# Reshaping a minibinder's interface with ArdR

Target, the antirestriction protein ArdR from Pseudomonadota (possibly a single domain): MTQLIEALRATATRWRAGNQEHPGGVVLVWEGEVYGWKNELRDPESERPGTYAVDKAGVVFKAEGGDNYNGAKAWVAVDPDGR

Starting minibinder, 94 residues: NKKKKEKELLKYKLKVLNKLIKEIEKIKKDVKTKLNSKKSLKKALKNLEFKYDDYINRVKMMPLSPKEEEEMKNKVEKLKKKIKKLIEEKLKKQ

Folding the sequences together gives this model.
Amino acid sequence: MTQLIEALRATATRWRAGNQEHPGGVVLVWEGEVYGWKNELRDPESERPGTYAVDKAGVVFKAEGGDNYNGAKAWVAVDPDGR
Amino acid sequence: NKKKKEKELLKYKLKVLNKLIKEIEKIKKDVKTKLNSKKSLKKALKNLEFKYDDYINRVKMMPLSPKEEEEMKNKVEKLKKKIKKLIEEKLKKQ
Repeated sequence: MTQLIEALRATATRWRAGNQEHPGGVVLVWEGEVYGWKNELRDPESERPGTYAVDKAGVVFKAEGGDNYNGAKAWVAVDPDGR
Repeated sequence: NKKKKEKELLKYKLKVLNKLIKEIEKIKKDVKTKLNSKKSLKKALKNLEFKYDDYINRVKMMPLSPKEEEEMKNKVEKLKKKIKKLIEEKLKKQ
């Protein structure tokens, strides 16, 4: 869990460095690859369960619940200690 | 393995784009069929702008020619403008 969170943060930071026209918001990551960005954390139903979102502060959220067709039900903060 | 991972990511990006279009079309359907209050219509307008923004930002991340990118942006912009006009017309009837 900690290694995953650190990898997600590093991935998001690298993306933000090359995409400074998108300040703030959240960087969307699927299976370790950035595929999108949102101006704020919202609309979990647009994302597949298992999608990660990383905000500017490095807080990681996971799209949970739902299914691939209907999208996720919620964004849930990921505990950096793996809880 | 690099090519396989890139192909899987492209498939995922396309699925998200298609889902966003379906979500925008659902806003249009709801505006036409069941959203009648001022509050619900204003919420639909805000939601429409968010979905449009999300679509535009994801199109920019697709491996598209400049022409293909412009065509996709123009299509969703036309759809947004049509829905926005419908929402605004219903709001004026309030």

The site on ArdR combined an aromatic surface (W15, W30, Y35 and W37) with many acidic residues (E31, E33, E40, D43, E45 and E47) and the basic K38, R42 and R48. The binder met it with two helices.

All structures and outcomes here were computed, and no binding measurement backs them. Each variant was built on and compared with the baseline, the best design up to that point.

## 1. K51R/D54E

On binder helix 2, K51 formed salt bridges with target D43 and E45 and a hydrogen bond with S46, while binder D54 paired with target R42. The modelled interface deteriorated sharply, leaving no reliable pose. Lengthening both side chains may have upset this charge network, though neither replacement was tested alone.

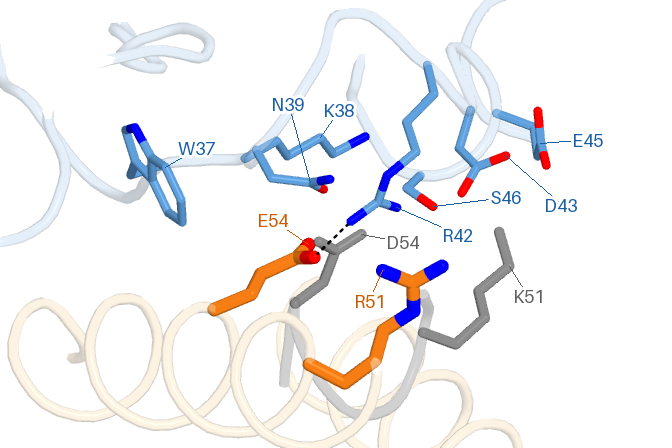
K51R/D54E near target R42, D43 and E45, with old side chains gray, new ones orange and target residues blue. Here and below, any dashes link polar atoms that lie close in one sampled model; only those that persist from model to model count as bonds in the text.

## 2. L9R/M61S

Binder L9, on helix 1, rested against target E33, and M61, on helix 2, lay against target W15, V34, Y35 and G36. This variant came out far behind in the prediction and could not be placed with confidence. Both replacements removed hydrophobic side chains, so lost packing was a plausible cause.

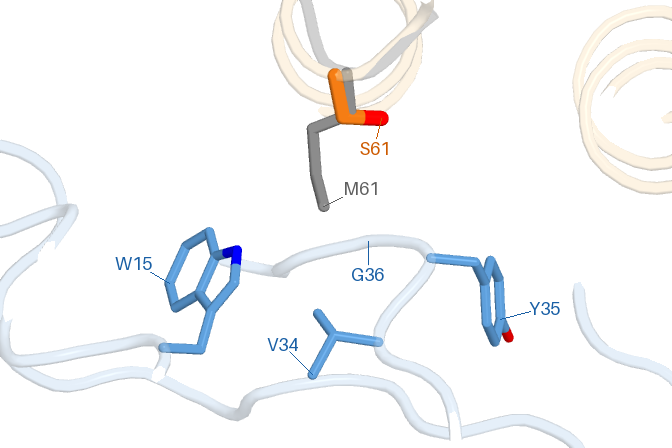
M61S overlaid on the baseline pose, beside target W15, V34 and Y35.

## 3. Y12L/E23R

On helix 1, Y12 touched target W30, Y35 and R48 and hydrogen-bonded to T51, while binder E23 bonded to target S46. The pair was far inferior by the score, with no dependable pose. Leucine may have been a poor substitute for a broad, flat ring, although E23R could have contributed.

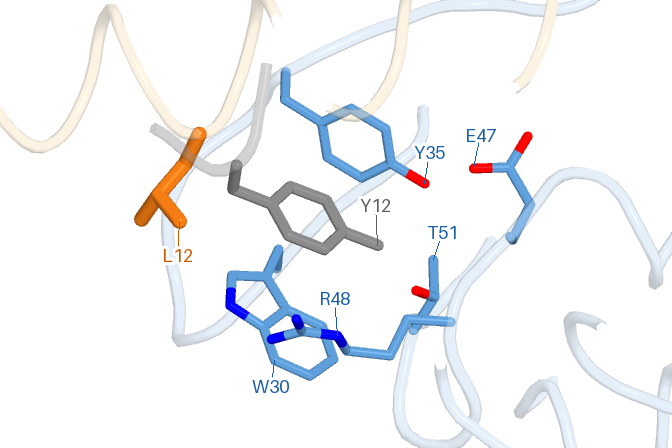
Y12L overlaid on the baseline pose, among target W30, Y35 and R48.

## 4. E23K/F50N

Binder E23 contacted target S46, and F50, on helix 2, leaned on target E40 and R42. Together the replacements were predicted to be harmful. The binder's placement became uncertain, so no contacts could show which was responsible.

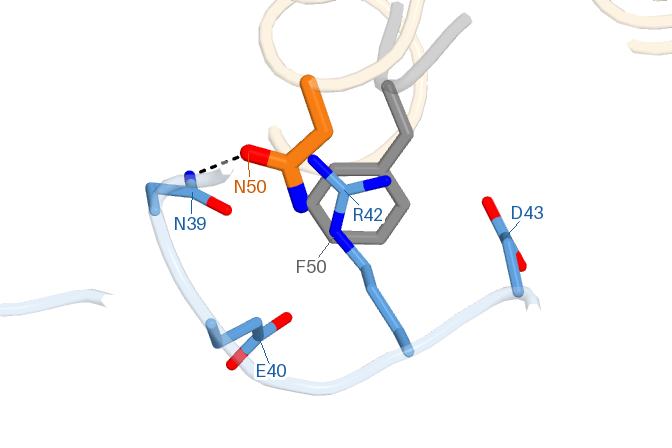
F50N beside target E40 and R42.

## 5. E23D/F50D/R58K

Binder E23 and F50 changed again, now with R58, which paired with target E47 close to the like-charged K38. The variant came out behind in the prediction and lacked a trustworthy pose. A shorter acid at binder position 23 might have fallen short of target S46, but the three effects could not be separated.

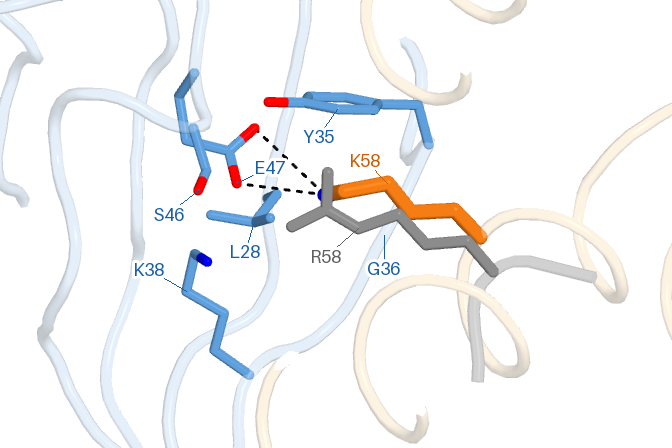
R58K near target Y35, K38 and E47.

## 6. L9K

Binder L9, which lay against target E33, was replaced alone. The result was far inferior by the score, and the starting design remained the baseline. No convincing pose emerged, although lysine might seem a natural partner for glutamate. The position probably needed leucine's branched, nonpolar bulk more than a complementary charge.

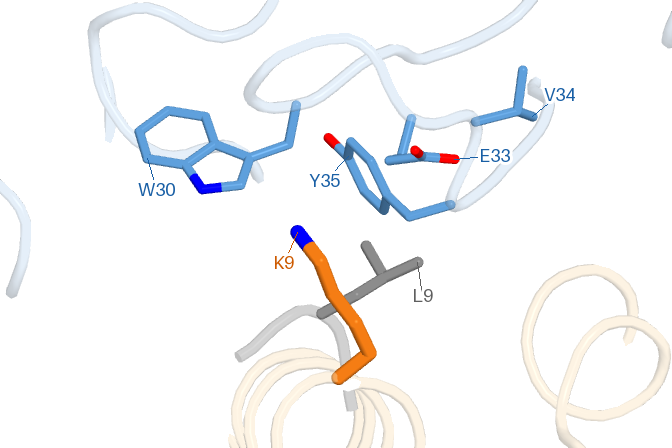
L9K overlaid on the baseline pose, near target W30, E33 and Y35.

## 7. K15E/K19R

On helix 1, K15 sat near the like-charged target R48, and binder K19 hydrogen-bonded to the target backbone at E45 and Y69. The modelled interface improved, and both replacements entered the baseline.

Binder E15 now formed a salt bridge with target R48, while R19 bonded to the target backbone at S46, N68 and Y69. Turning repulsion into attraction probably helped, as may arginine's ability to donate hydrogen bonds in several directions.

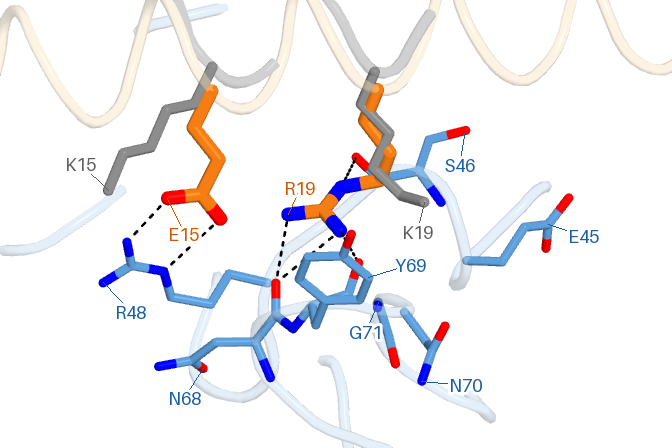
K15E/K19R with target S46, R48, N68 and Y69.

## 8. E8R

Binder E8, early in helix 1, had no lasting contact with the target. Its replacement was predicted to be helpful and was kept. R8 formed a salt bridge with target E31, suggesting that a long, positive side chain could reach an acid the binder had left unused.

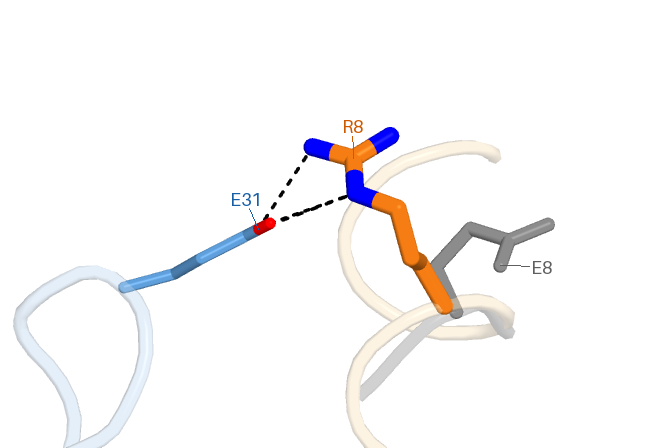
E8R beside target E31.

## 9. R19K/K22N

Binder R19 bonded to the target backbone at S46 and N68, whereas K22, a helical turn away, had no steady partner. The variant fell far behind in the prediction, with its pose unresolved. Losing arginine's hydrogen bonds was a plausible cause, but the starting design had docked with K19, so K22N may also have mattered.

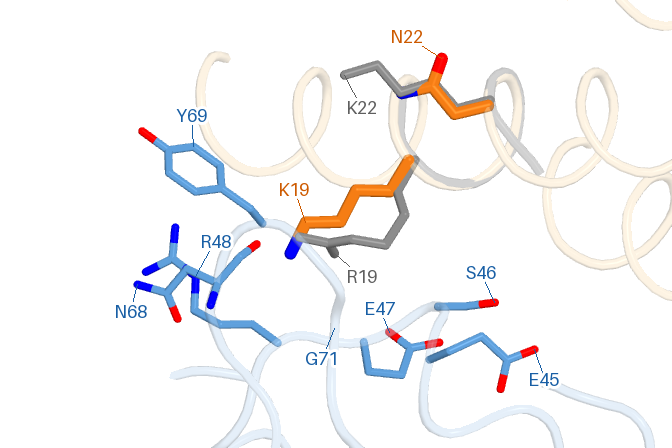
R19K/K22N overlaid on the baseline pose, near target S46, N68 and Y69.

## 10. R8E/E23I/F50N

Binder R8 paired with target E31, binder E23 bonded to target S46 near the acidic E45, and binder F50 touched target N39 and R42. The combination was predicted to be harmless but no gain, so the baseline stayed.

The salt bridge to E31 disappeared, I23 settled against target E45, and N50 still touched target R42. Binder K22 also reached target Y69. That contact and relief of the repulsion at position 23 may have offset the lost bridge.

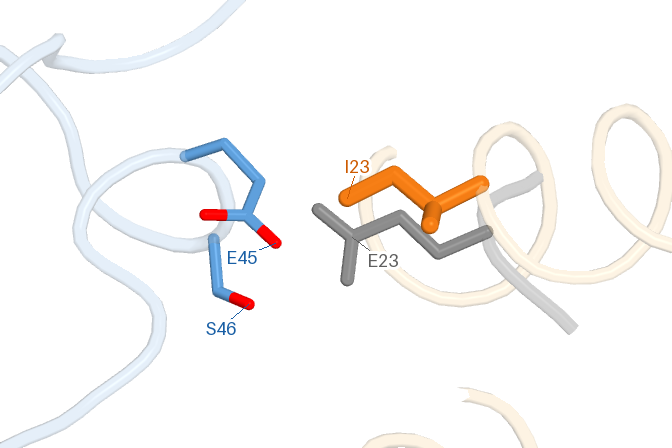
E23I beside target E45 and S46.

## 11. Y12V/E23D

Binder Y12 nestled among target W30, Y35 and R48, and binder E23 bonded to target S46. With both shortened, the modelled interface deteriorated greatly and no reliable placement remained. As in variant 3, losing the ring was a likely cause, again entangled with a change at position 23.

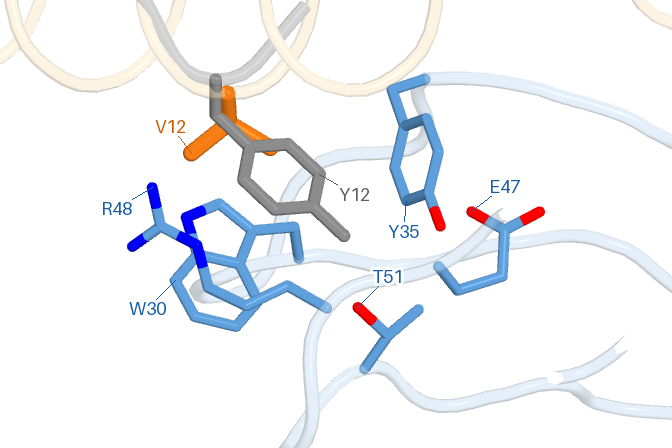
Y12V overlaid on the baseline pose, among target W30, Y35 and R48.

## 12. R8K/F50N

Binder R8 bridged to target E31, while binder F50 lay against target N39 and R42. The variant came out about level in the prediction and was not adopted. K8 preserved the salt bridge and N50 kept contact with R42, suggesting that either base could serve at position 8 and that position 50 did not need a ring.

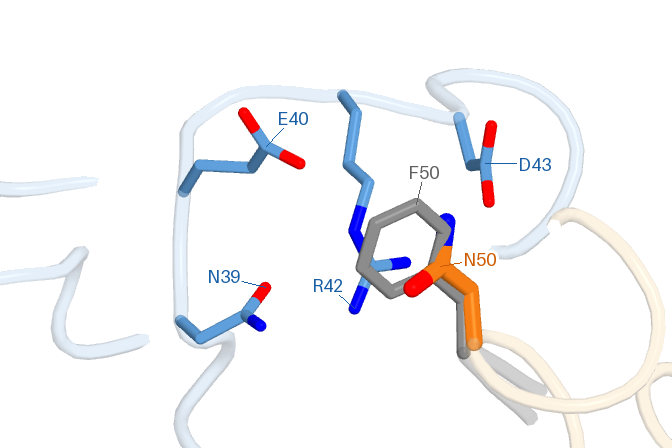
F50N near target N39 and R42.

## 13. Y12F/K51R

Besides its ring packing, binder Y12 hydrogen-bonded to target Y35 and T51. Binder K51 engaged target D43, E45 and S46. This pair was superior by the score and became the baseline.

F12 kept the packing without the hydrogen bonds, so the hydroxyl appeared dispensable. R51 lost the bond to S46 but retained both salt bridges and pressed against D43. Its broad charged group may have suited the two acids, which cast suspicion on D54E in variant 1.

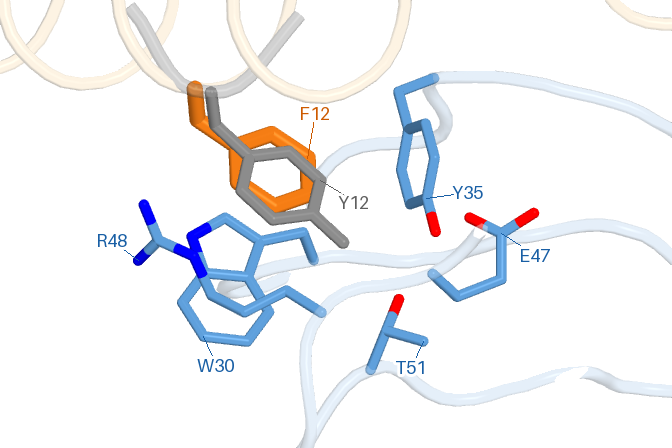
Y12F among target W30, Y35, R48 and T51.

## 14. K22R/F50D

Binder K22 had no consistent contact, and binder F50 rested on target R42. The modelled interface improved, and both replacements were carried forward.

R22 lay against target Y69 and bonded to its backbone. D50 formed a salt bridge with target R42, and binder K46 gained one with target E40. These additions apparently outweighed placing D50 near the target acids E40 and D43.

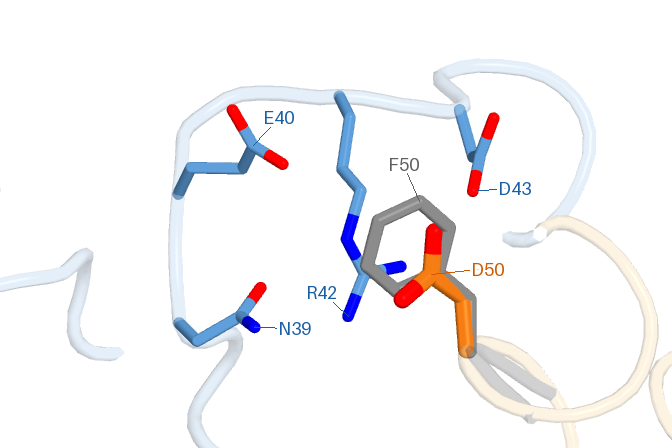
F50D with target E40, R42 and D43.

## 15. R8F/K13R

Binder R8 touched target W30 and paired with E31, while binder K13 leaned on target Y35. The prediction was essentially unchanged, and the baseline stood. F8 found no stable partner, but R13 kept the Y35 contact and added a hydrogen bond to the backbone of target V34. Gain and loss may have cancelled.

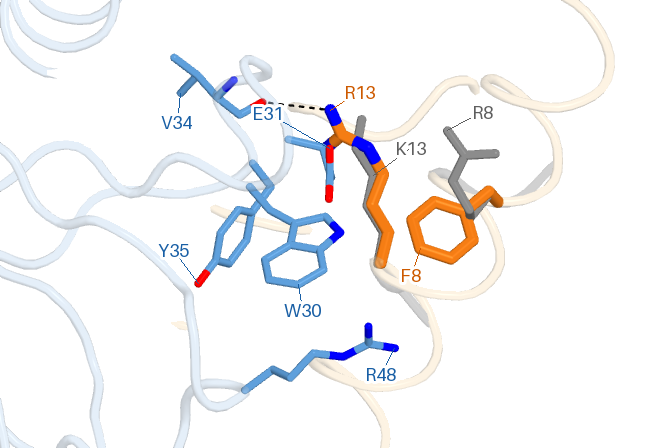
R8F/K13R near target W30, E31, V34 and Y35.

## 16. K5N/F12M

On helix 1, K5 formed a salt bridge with target E33, and binder F12 sat among target W30, Y35 and R48. The replacements were predicted to be very harmful.

N5 lost the bridge, while M12 touched the same residues as the ring had. The missing charge, a looser fit from flexible methionine, or both could explain the drop.

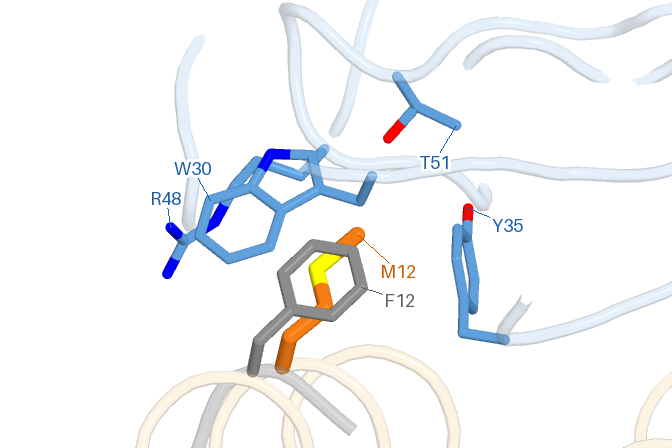
F12M among target W30, Y35 and R48.

## 17. K13N/E23D

Binder K13 lay along target Y35, and binder E23 touched target E45 and hydrogen-bonded to S46. The variant was inferior by the score.

N13 only grazed Y35, and binder V16 lost contact with that ring. D23 gave up its packing and hydrogen bonds yet stayed near the negative E45. Both side chains were probably too short, with aspartate keeping glutamate's repulsion without its benefits.

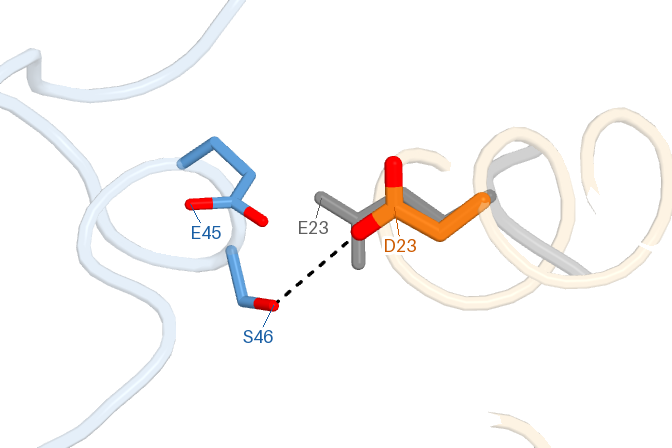
E23D beside target E45 and S46.

## 18. K5R/N57V/R58T

Binder K5 paired with target E33. On helix 2, N57 hydrogen-bonded to target H22, and R58 touched target Y35 and bridged to E47 near the positive K38. The trio came out ahead in the prediction and became the baseline.

R5 kept its bridge, packed against E33 and bonded to the backbone of target E31. V57 covered target G36 and W37, and T58 bonded to the backbone of target Y35. A closer fit to this strand and less repulsion from K38 may have repaid the lost H22 and E47 contacts, though no replacement was isolated.

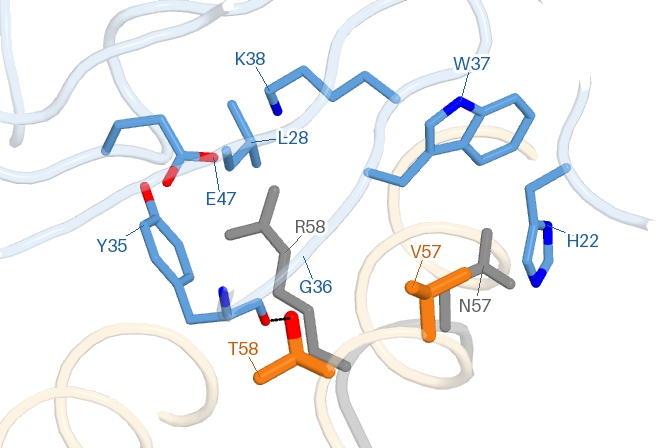
N57V/R58T near target Y35, G36, W37 and K38.

## 19. E23L/V57I

Binder E23 contacted target E45 and S46, and binder V57 rested on target G36 and W37. The modelled interface neither improved nor deteriorated appreciably, so the baseline was retained.

L23 kept the packing without the hydrogen bonds or the repulsion, and I57 touched target H22 and W37. Binder E15 traded its bridge to target R48 for a hydrogen bond to N68. These exchanges seemed to balance.

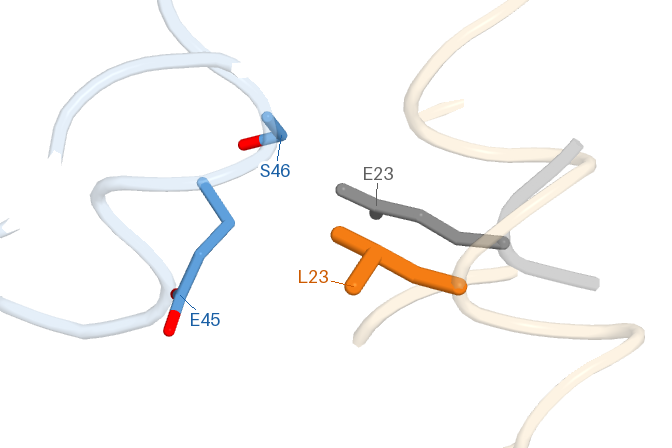
E23L beside target E45 and S46.

## The resulting design and what ArdR asks of a binder

Variant 18 was the best overall, far superior to the start by the score and with a confidently predicted interface. It carried K5R/E8R/Y12F/K15E/K19R/K22R/F50D/K51R/N57V/R58T.

Final sequence: NKKKREKRLLKFKLEVLNRLIREIEKIKKDVKTKLNSKKSLKKALKNLEDRYDDYIVTVKMMPLSPKEEEEMKNKVEKLKKKIKKLIEEKLKKQ

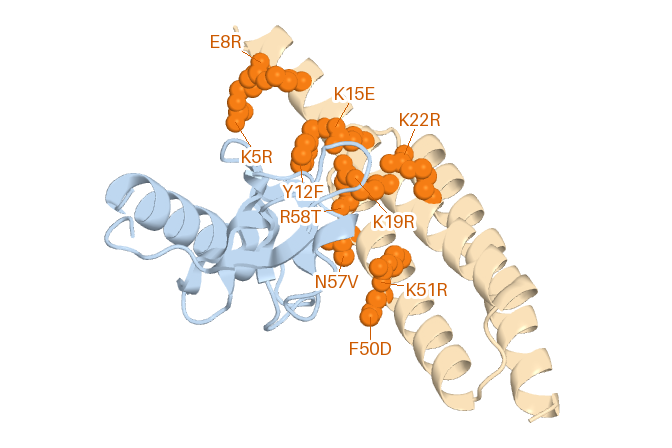
The final complex, with the target pale blue, the binder pale orange and side chains that differ from the start as orange spheres.

The predictions favored a nonpolar center, with binder L9 and an aromatic ring at position 12 beside target W30, and binder K13 and V16 against target Y35. On helix 2, hydrophobic V57 and M61 and the small, polar T58 followed the target strand from V34 to W37.

Around that center they favored matched charges: bases at binder positions 5, 8 and 51 for target E33, E31 and the D43 and E45 pair, and acids at 15, 50 and 54 for target R48, R42 and K38. Arginines at 19 and 22 supplied hydrogen bonds to the target backbone. Position 23 accepted glutamate, leucine or isoleucine.

The clearest replacement to avoid was L9K. Variants that removed the ring at binder position 12, or put aspartate or a base at 23, also consistently fell behind in the prediction. Those changes always came with others, as did most of the favored ones, so their individual effects remain inferences.